# Shaping a minibinder against a PemK/MazF family toxin

The target is a bacterial PemK/MazF family toxin from a type II toxin-antitoxin system.

Target sequence: MRKGTILFHPSFEFTNGEIGRKYLIILNSPVIKNLEPYLFCKTTSQSQNKPQTPGCHAEKNLYCIDAKFDFFLKKTWVQFFEIYEANYEELIKQHFELGIEVKGELRTETISAIINCIKKSDDVSAYHLSLLK

Starting binder: LNPDDTPDERDLLLSDRLVRNWWDLNGKYHRLNQEAGGDRARRAELTRSFYRELGELRAQFARDVAQ

Predicted structure:
């Protein structure tokens, strides 16, 4: 899996302990021999109180994907205030046990713009920024 | 030597290949287990074969990294 991979997680566990279906975006292409984890974030199509202009809204830790150009059928926000990490074995175990699916990939232009937007945030750790290459 | 270099393309390709092959291996054995249904002997054989193939994937990755 490479950066820009779109995962569907049928039983994603949120930080508050709730479980639900989510599309996730892989943010990096880890070097496994260096024990680098996958980084990923959630998406939402819930438009209430979301910026409607396509592109970067780093002050809100959101990137707005225009449905015209990528996998999603409607306007979708990448939520990067919370960046999740998992090593490759954890993701493969979840694929086997929980049925995570690869659904597609963002265009190179879109994933590059998302990463550049994340780099503008004050809320992303230096460690996570070092992995977004 | 470039001090700003990202990991070389070979390391990225090997990492992607390991994960893709492992992901595909999971899918293969998921399908074979569905086809086996309630056949306990077949499922036990499939479990052994899965871990053997997984071990081969990891061993090949380790060899390729060591080159």
């Amino acid at each position: 899996m490479r950066k820009g991979t779109i995962l569907f997680h049928p039983s994603f566990e949120f930080t508050n302990g709730e479980i639900g279906r989510k599309y996730l975006i892989i943010l990096n292409s880890p070097v496994i021999k260096n024990l680098e984890p996958y980084l990923f974030c959630k998406t939402t199509s819930q438009s209430q109180n979301k910026p409607q202009t396509p592109g970067c809204h780093a002050e809100k830790n959101l990137y707005c994907i225009d449905a015209k150009f990528d996998f999603f059928l409607k306007k979708t926000w990448v939520q990067f205030f919370e960046i999740y990490e998992a090593n490759y074995e954890e993701l493969i175990k979840q694929h086997f046990e929980l049925g995570i699916e690869v659904k597609g990939e963002l265009r190179t232009e879109t994933i590059s713009a998302i990463i550049n937007c994340i780099k503008k945030s004050d809320d992303v750790s230096a460690y996570h920024l070092s992995l977004l290459k | 030597l470039n001090p700003d270099d990202t990991p070389d393309e070979r390391d990225l390709l090997l990492s992607d290949r390991l994960v893709r092959n492992w992901w595909d291996l999971n899918g293969k054995y998921h399908r074979l287990n569905q086809e086996a249904g309630g056949d306990r002997a077949r499922r036990a054989e499939l479990t052994r074969s899965f871990y053997r193939e997984l071990g081969e994937l990891r061993a090949q990755f380790a060899r390729d990294v060591a080159q």

Every structure and every change in binding described here is a prediction, not a measurement.

## The first helix and its partners

The first variant combines D16Q and W22A. Binder D16 hydrogen-bonds to the backbone of target M1 and touches R2, while binder W22 lies against target Y88, E89 and I92. Does this pair strengthen binding?

Result: Yes, predicted binding strengthens, and both replacements are carried forward. Q16 only grazes target R2 and S29, A22 keeps I92, and binder T47, F50 and Y51 now reach target F96. Removing the bulky tryptophan may let the second helix settle closer, though neither replacement can be credited alone.

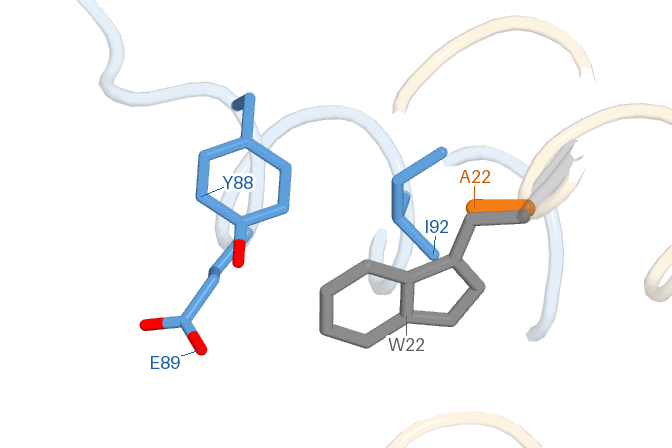
W22A beside target Y88, E89 and I92, with the old side chain gray, the new one orange and target residues blue. Only one of the repeated predictions is pictured each time, with dashes for its possible hydrogen bonds; the discussion ignores those that don't recur across predictions.

Binder N26 hydrogen-bonds to the backbone of target I92 and touches H95 and F96. Would N26L bind better or worse than the best design so far?

Result: Far worse, by prediction. Leucine touches the same residues, but binder W23 loses target L91, I100 and its hydrogen bond to H95. Leucine's particular shape may unseat the neighbouring tryptophan.

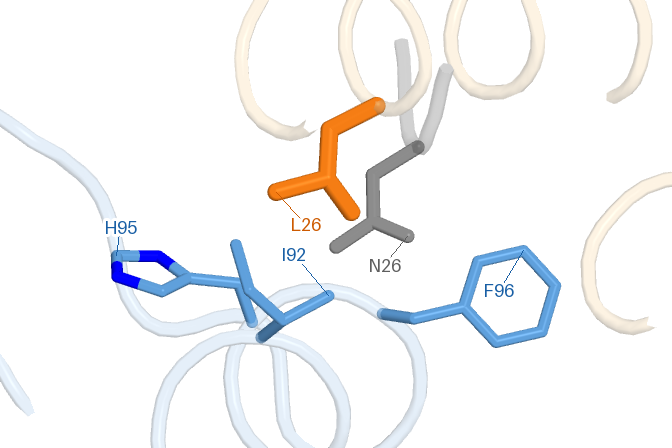
N26L with target I92, H95 and F96.

Binder W23 itself nestles among target M1, L91, I92, H95, I100 and V102, hydrogen-bonding to H95. What would W23N do to complex formation?

Result: Complex formation is predicted to be strongly disfavoured, and no reliable bound structure emerges. Asparagine is probably too small and polar to fill this largely hydrophobic pocket.

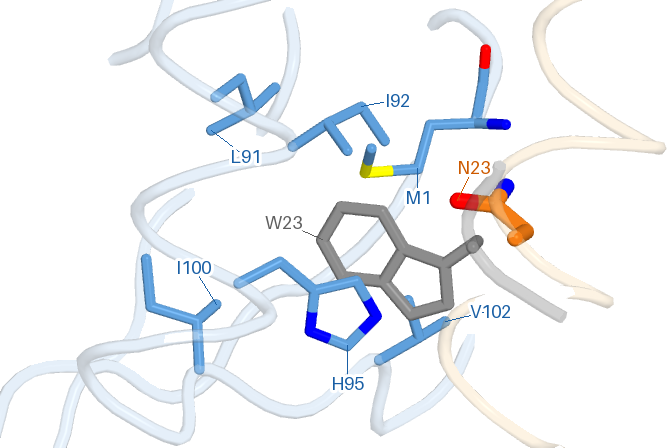
W23N among target M1, L91, I92, H95, I100 and V102.

Earlier in the helix, binder D11 rests against target K33 and forms a salt bridge with it. Does D11W strengthen binding?

Result: No, predicted binding gets much weaker, and the binder cannot be placed with confidence. A large, neutral ring cannot make the salt bridge and may also crowd the site.

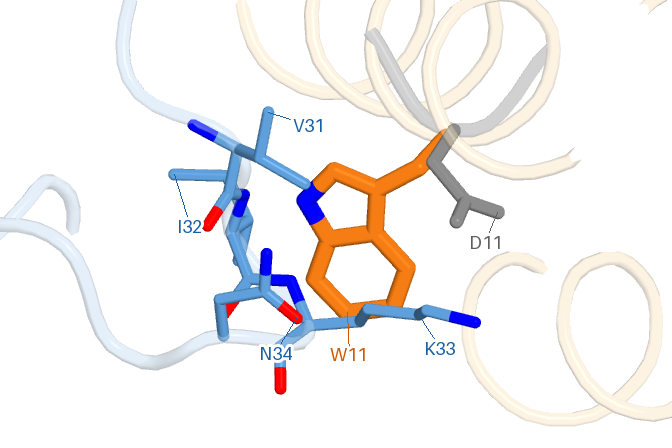
D11W laid onto the earlier design's pose, near target V31, I32, K33 and N34.

Now take D11Y with F61W. Binder D11 pairs with target K33, and F61, on the binder's second helix, touches target I32 and K33. Would this variant bind better or worse than the best design so far?

Result: Much worse in the prediction, with no dependable pose. Losing the salt bridge is a plausible cause, but its effect cannot be separated from that of the larger ring at 61.

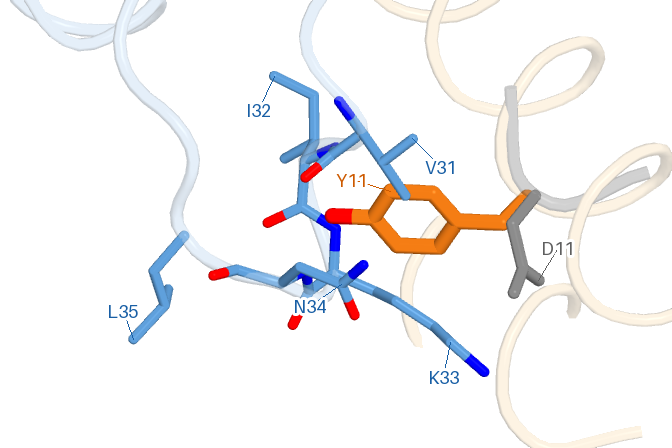
D11Y overlaid on the earlier design's pose, with target V31, I32, K33, N34 and L35.

## Along the target helix from Y88 to F96

Binder A22 touches only target I92. How would A22L affect complex formation?

Result: It is predicted to make little difference, so alanine stays. Leucine adds target Y88, while binder T47 loses target F96 and binder L54 loses target I92. The gain and losses may cancel.

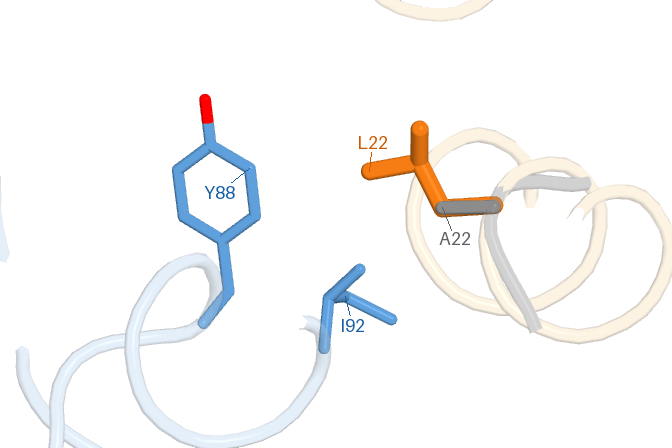
A22L against target Y88 and I92.

Suppose A22L comes with N26Y, replacing both the alanine on target I92 and the asparagine that bonds to the I92 backbone and touches H95 and F96. Does this combination strengthen binding?

Result: No, predicted binding stays about the same, and neither is kept. L22 meets target Y88 and I92, Y26 meets I92, K93 and F96, and binder H30 gains F96. Meanwhile binder L12, L18 and V19 lose target V31, Y88 and M1, respectively. Contact seems to shift along the helix without a net benefit.

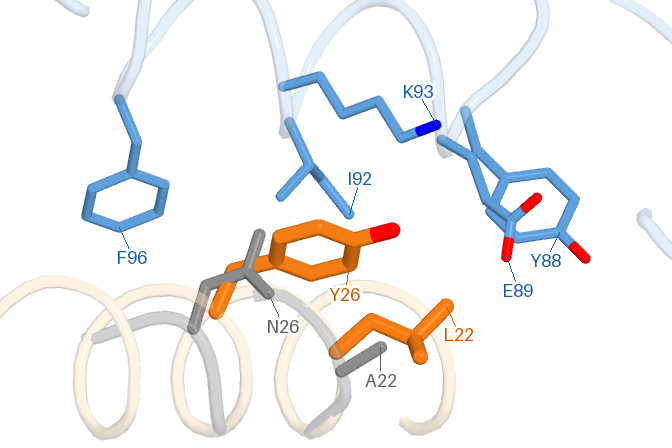
N26Y and A22L with target Y88, E89, I92, K93 and F96, the old binder laid onto the new pose.

Binder N33 only brushes target F96. Would N33Y bind better or worse than the best design so far?

Result: Neither; computed binding is about the same, and N33 stays. Tyrosine does lie against F96, but extra contact at this edge apparently adds little.

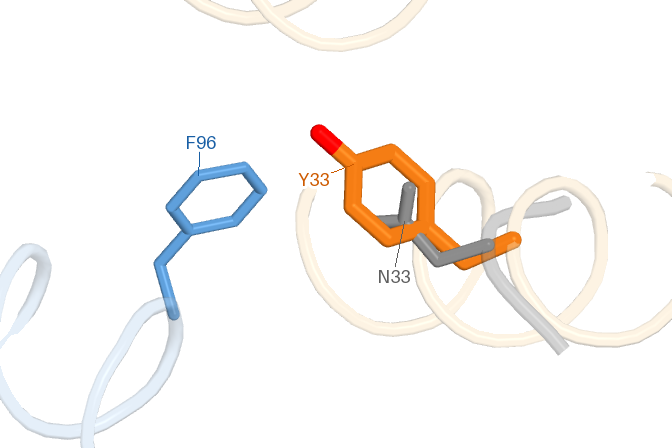
N33Y next to target F96.

On the second helix, binder R58 touches target E89 and forms a salt bridge with it. What would R58K do to complex formation?

Result: Complex formation is predicted to be favoured, and K58 joins the best design so far. Lysine keeps the same contact and salt bridge, so the contacts do not explain the gain. Arginine's broad tip may simply fit less comfortably here.

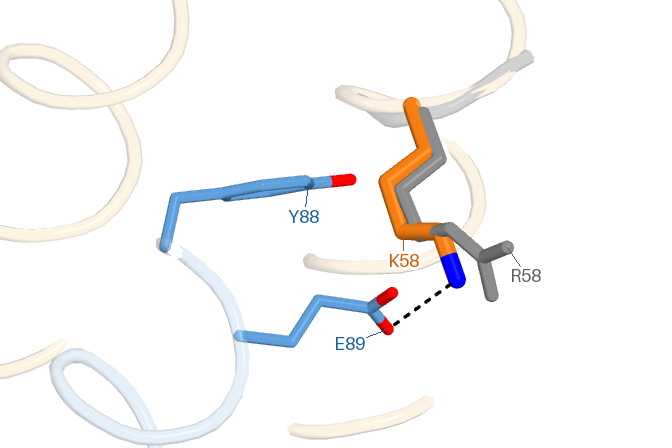
R58K near target Y88 and E89.

Binder F50 leans on target F96. Does F50D strengthen binding?

Result: No, binding is expected to weaken sharply, and no trustworthy pose is found. Aspartate removes an aromatic contact and probably puts a charge where it is costly to shed water.

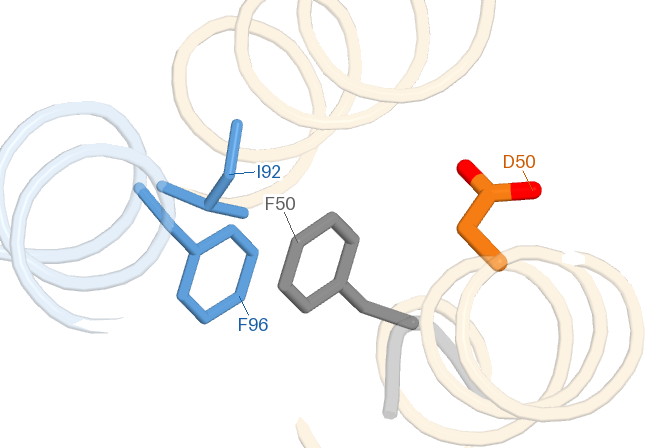
F50D laid onto the earlier design's pose, beside target I92 and F96.

## Around target I32, K33 and Y88

Binder S15 touches target I32 and hydrogen-bonds to its backbone. Would S15L bind better or worse than the best design so far?

Result: Far worse, as modelled, with the binder's placement left uncertain. Leucine has no hydroxyl to offer the backbone, and it is probably too large for so close an approach.

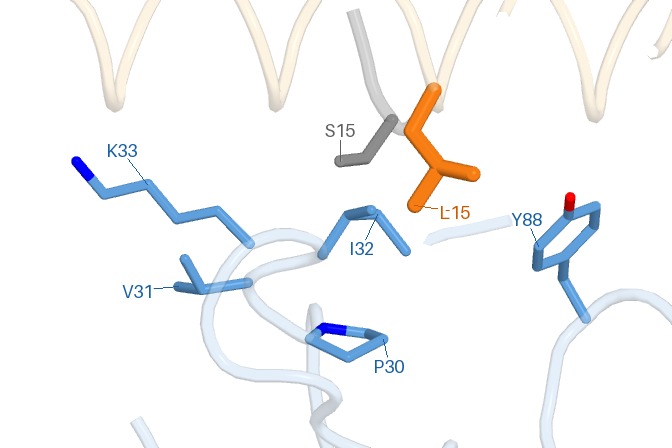
S15L with target P30, V31, I32, K33 and Y88.

Binder L18 sits against target Y88. How would L18Q affect complex formation?

Result: It is predicted to be disfavoured. Glutamine still touches Y88 and even adds a hydrogen bond to it, but binder L12 loses target V31. The new bond may not repay the loss of a hydrophobic side chain against the ring.

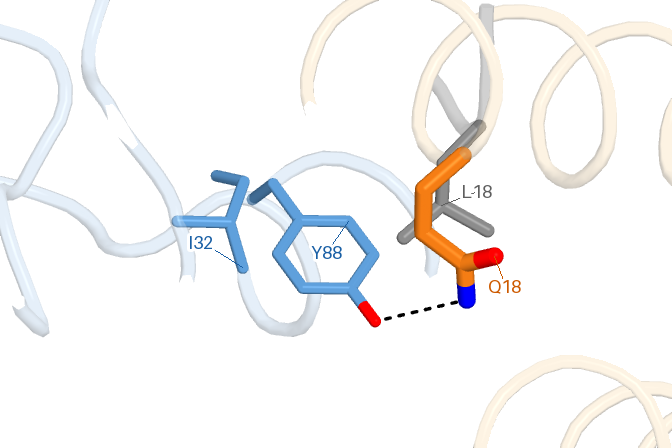
L18Q beside target I32 and Y88.

D11E lengthens the binder's acidic partner for target K33 by one carbon. Does it strengthen binding?

Result: No, predicted binding gets much weaker. The salt bridge survives and binder S15 gains target V31, so the contacts leave the drop unexplained. Charge alone is apparently insufficient, and aspartate's shorter reach may matter.

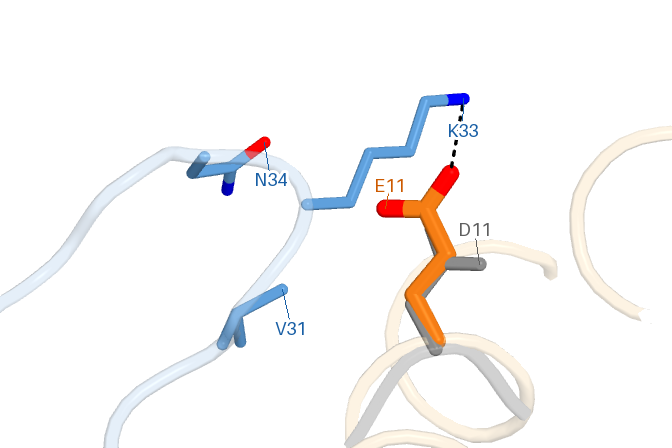
D11E near target V31, K33 and N34.

D11I puts a branched hydrocarbon in place of that same salt-bridging aspartate. Would it bind better or worse than the best design so far?

Result: Far worse, the prediction says, and it yields no convincing pose. Together with the other replacements here, this suggests the site beside target K33 needs both aspartate's charge and its compact shape.

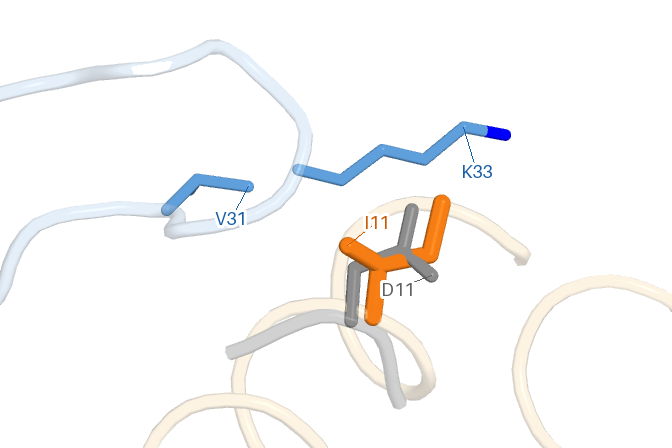
D11I with target V31 and K33.

## Beside target H95 and F96

Return to binder N26, which touches target H95 and F96 and bonds to the I92 backbone. What would N26A do to complex formation?

Result: Complex formation is predicted to be strongly favoured, and A26 is carried forward. Alanine gives up the hydrogen bond but keeps H95 and F96. Binder S15, V19 and W23 gain target V31, I32 and L7, respectively, while binder Y51 loses target F96 and a hydrogen bond to E97. Small and helix-friendly, alanine may seat the first helix more snugly. Size is unlikely to be the whole story, since tyrosine is tolerated here alongside A22L.

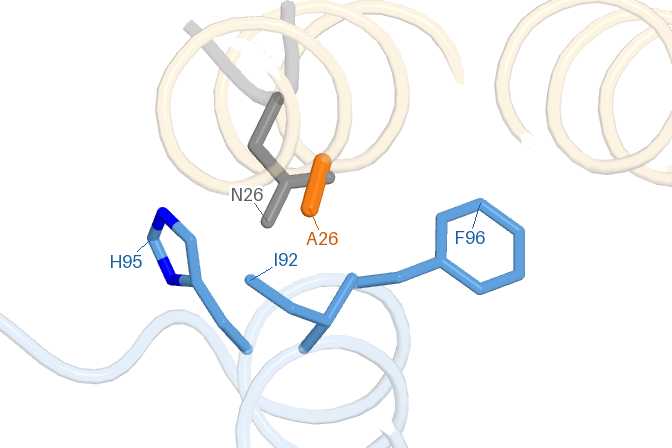
N26A against target I92, H95 and F96.

Binder T47 also touches target F96. Does T47L strengthen binding?

Result: No, modelled binding stays about the same, and T47 remains. Leucine meets the same ring and finds no new partner, suggesting that either side chain serves.

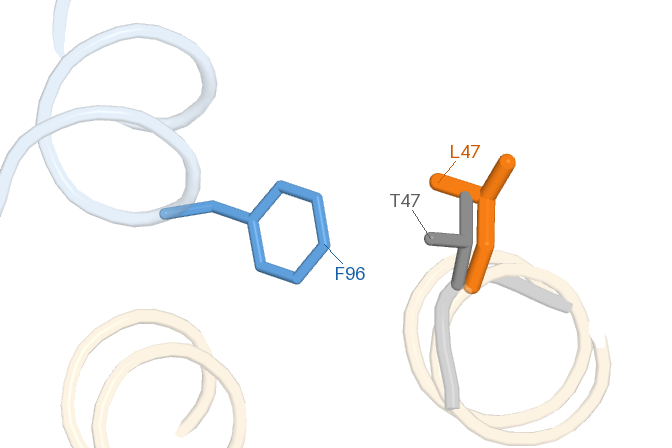
T47L beside target F96.

## Facing target E89 and I32

Binder K58 forms a salt bridge with target E89. Would K58E, which reverses the charge, bind better or worse than the best design so far?

Result: Neither; predicted binding is about the same, so lysine stays. Glutamate sits near the like charge of E89, but touches and hydrogen-bonds to target Y88, which may compensate.

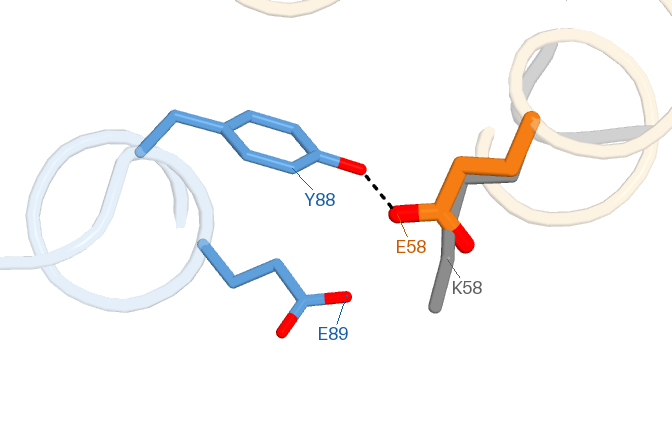
K58E with target Y88 and E89.

Binder S15 now touches target V31 and I32, still bonding to the I32 backbone. How would S15V affect complex formation?

Result: It is predicted to be strongly disfavoured. Valine touches only I32, without the hydrogen bond. Binder L12 loses target S29 and V31, and binder V19 loses I32. As with leucine, the missing hydroxyl and added bulk probably loosen this end of the interface.

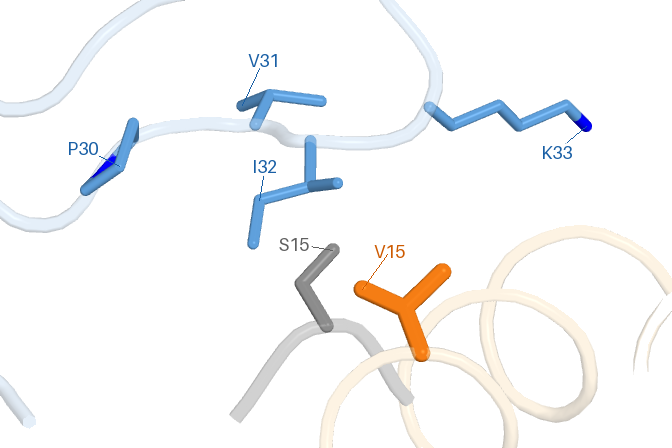
S15V near target P30, V31, I32 and K33.

K58Q swaps the binder's salt-bridge partner for target E89 for a neutral amide. Does it strengthen binding?

Result: No, computed binding stays about the same, and K58 is retained. Glutamine hydrogen-bonds to target Y88 and E89. Positive charge seems dispensable here, so the earlier gain may owe more to removing arginine than to adding lysine.

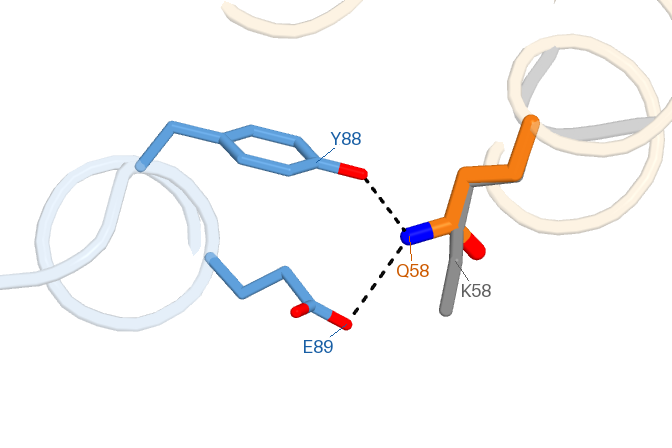
K58Q beside target Y88 and E89.

## The whole interface

The best design overall carries D16Q, W22A, N26A and R58K, and is predicted to bind far better than the starting binder.

Final binder: LNPDDTPDERDLLLSQRLVRNAWDLAGKYHRLNQEAGGDRARRAELTRSFYRELGELKAQFARDVAQ

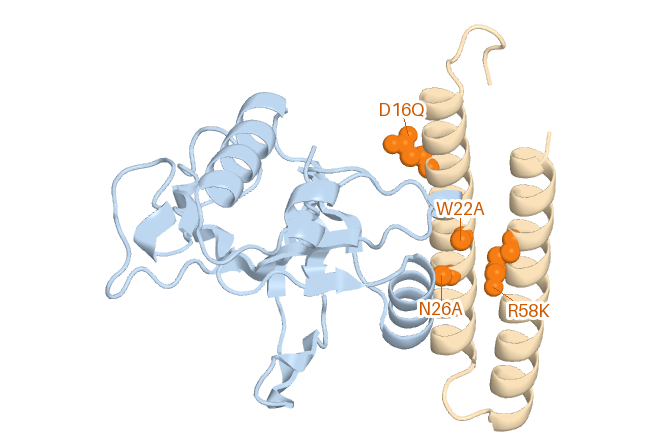
The final complex, with the target pale blue, the binder pale orange and the side chains that differ from the start as orange spheres.

What, then, does this target want? The predictions favour a hydrophobic centre with a precise polar fit at one end. Binder W23 fills the pocket lined by target M1, L7, L91, I92, I100 and V102, and hydrogen-bonds to H95. Binder F50 supplies an aromatic ring against target I92 and F96, and binder L18 a nonpolar surface for target Y88. The polar or charged replacements tried at these positions all weaken predicted binding.

At the polar end, the predictions favour short side chains: aspartate at 11 for target K33, and serine at 15 for the backbone of target I32. Avoid larger or hydrophobic residues there, since even glutamate at 11 is costly.

Beside the binder's tryptophan, alanine is favoured at 26, where leucine should be avoided, and alanine suffices at 22. At 58, lysine is preferred to arginine, with glutamine and glutamate doing about as well. Added bulk at 33 or 47, around target F96, brings no predicted benefit.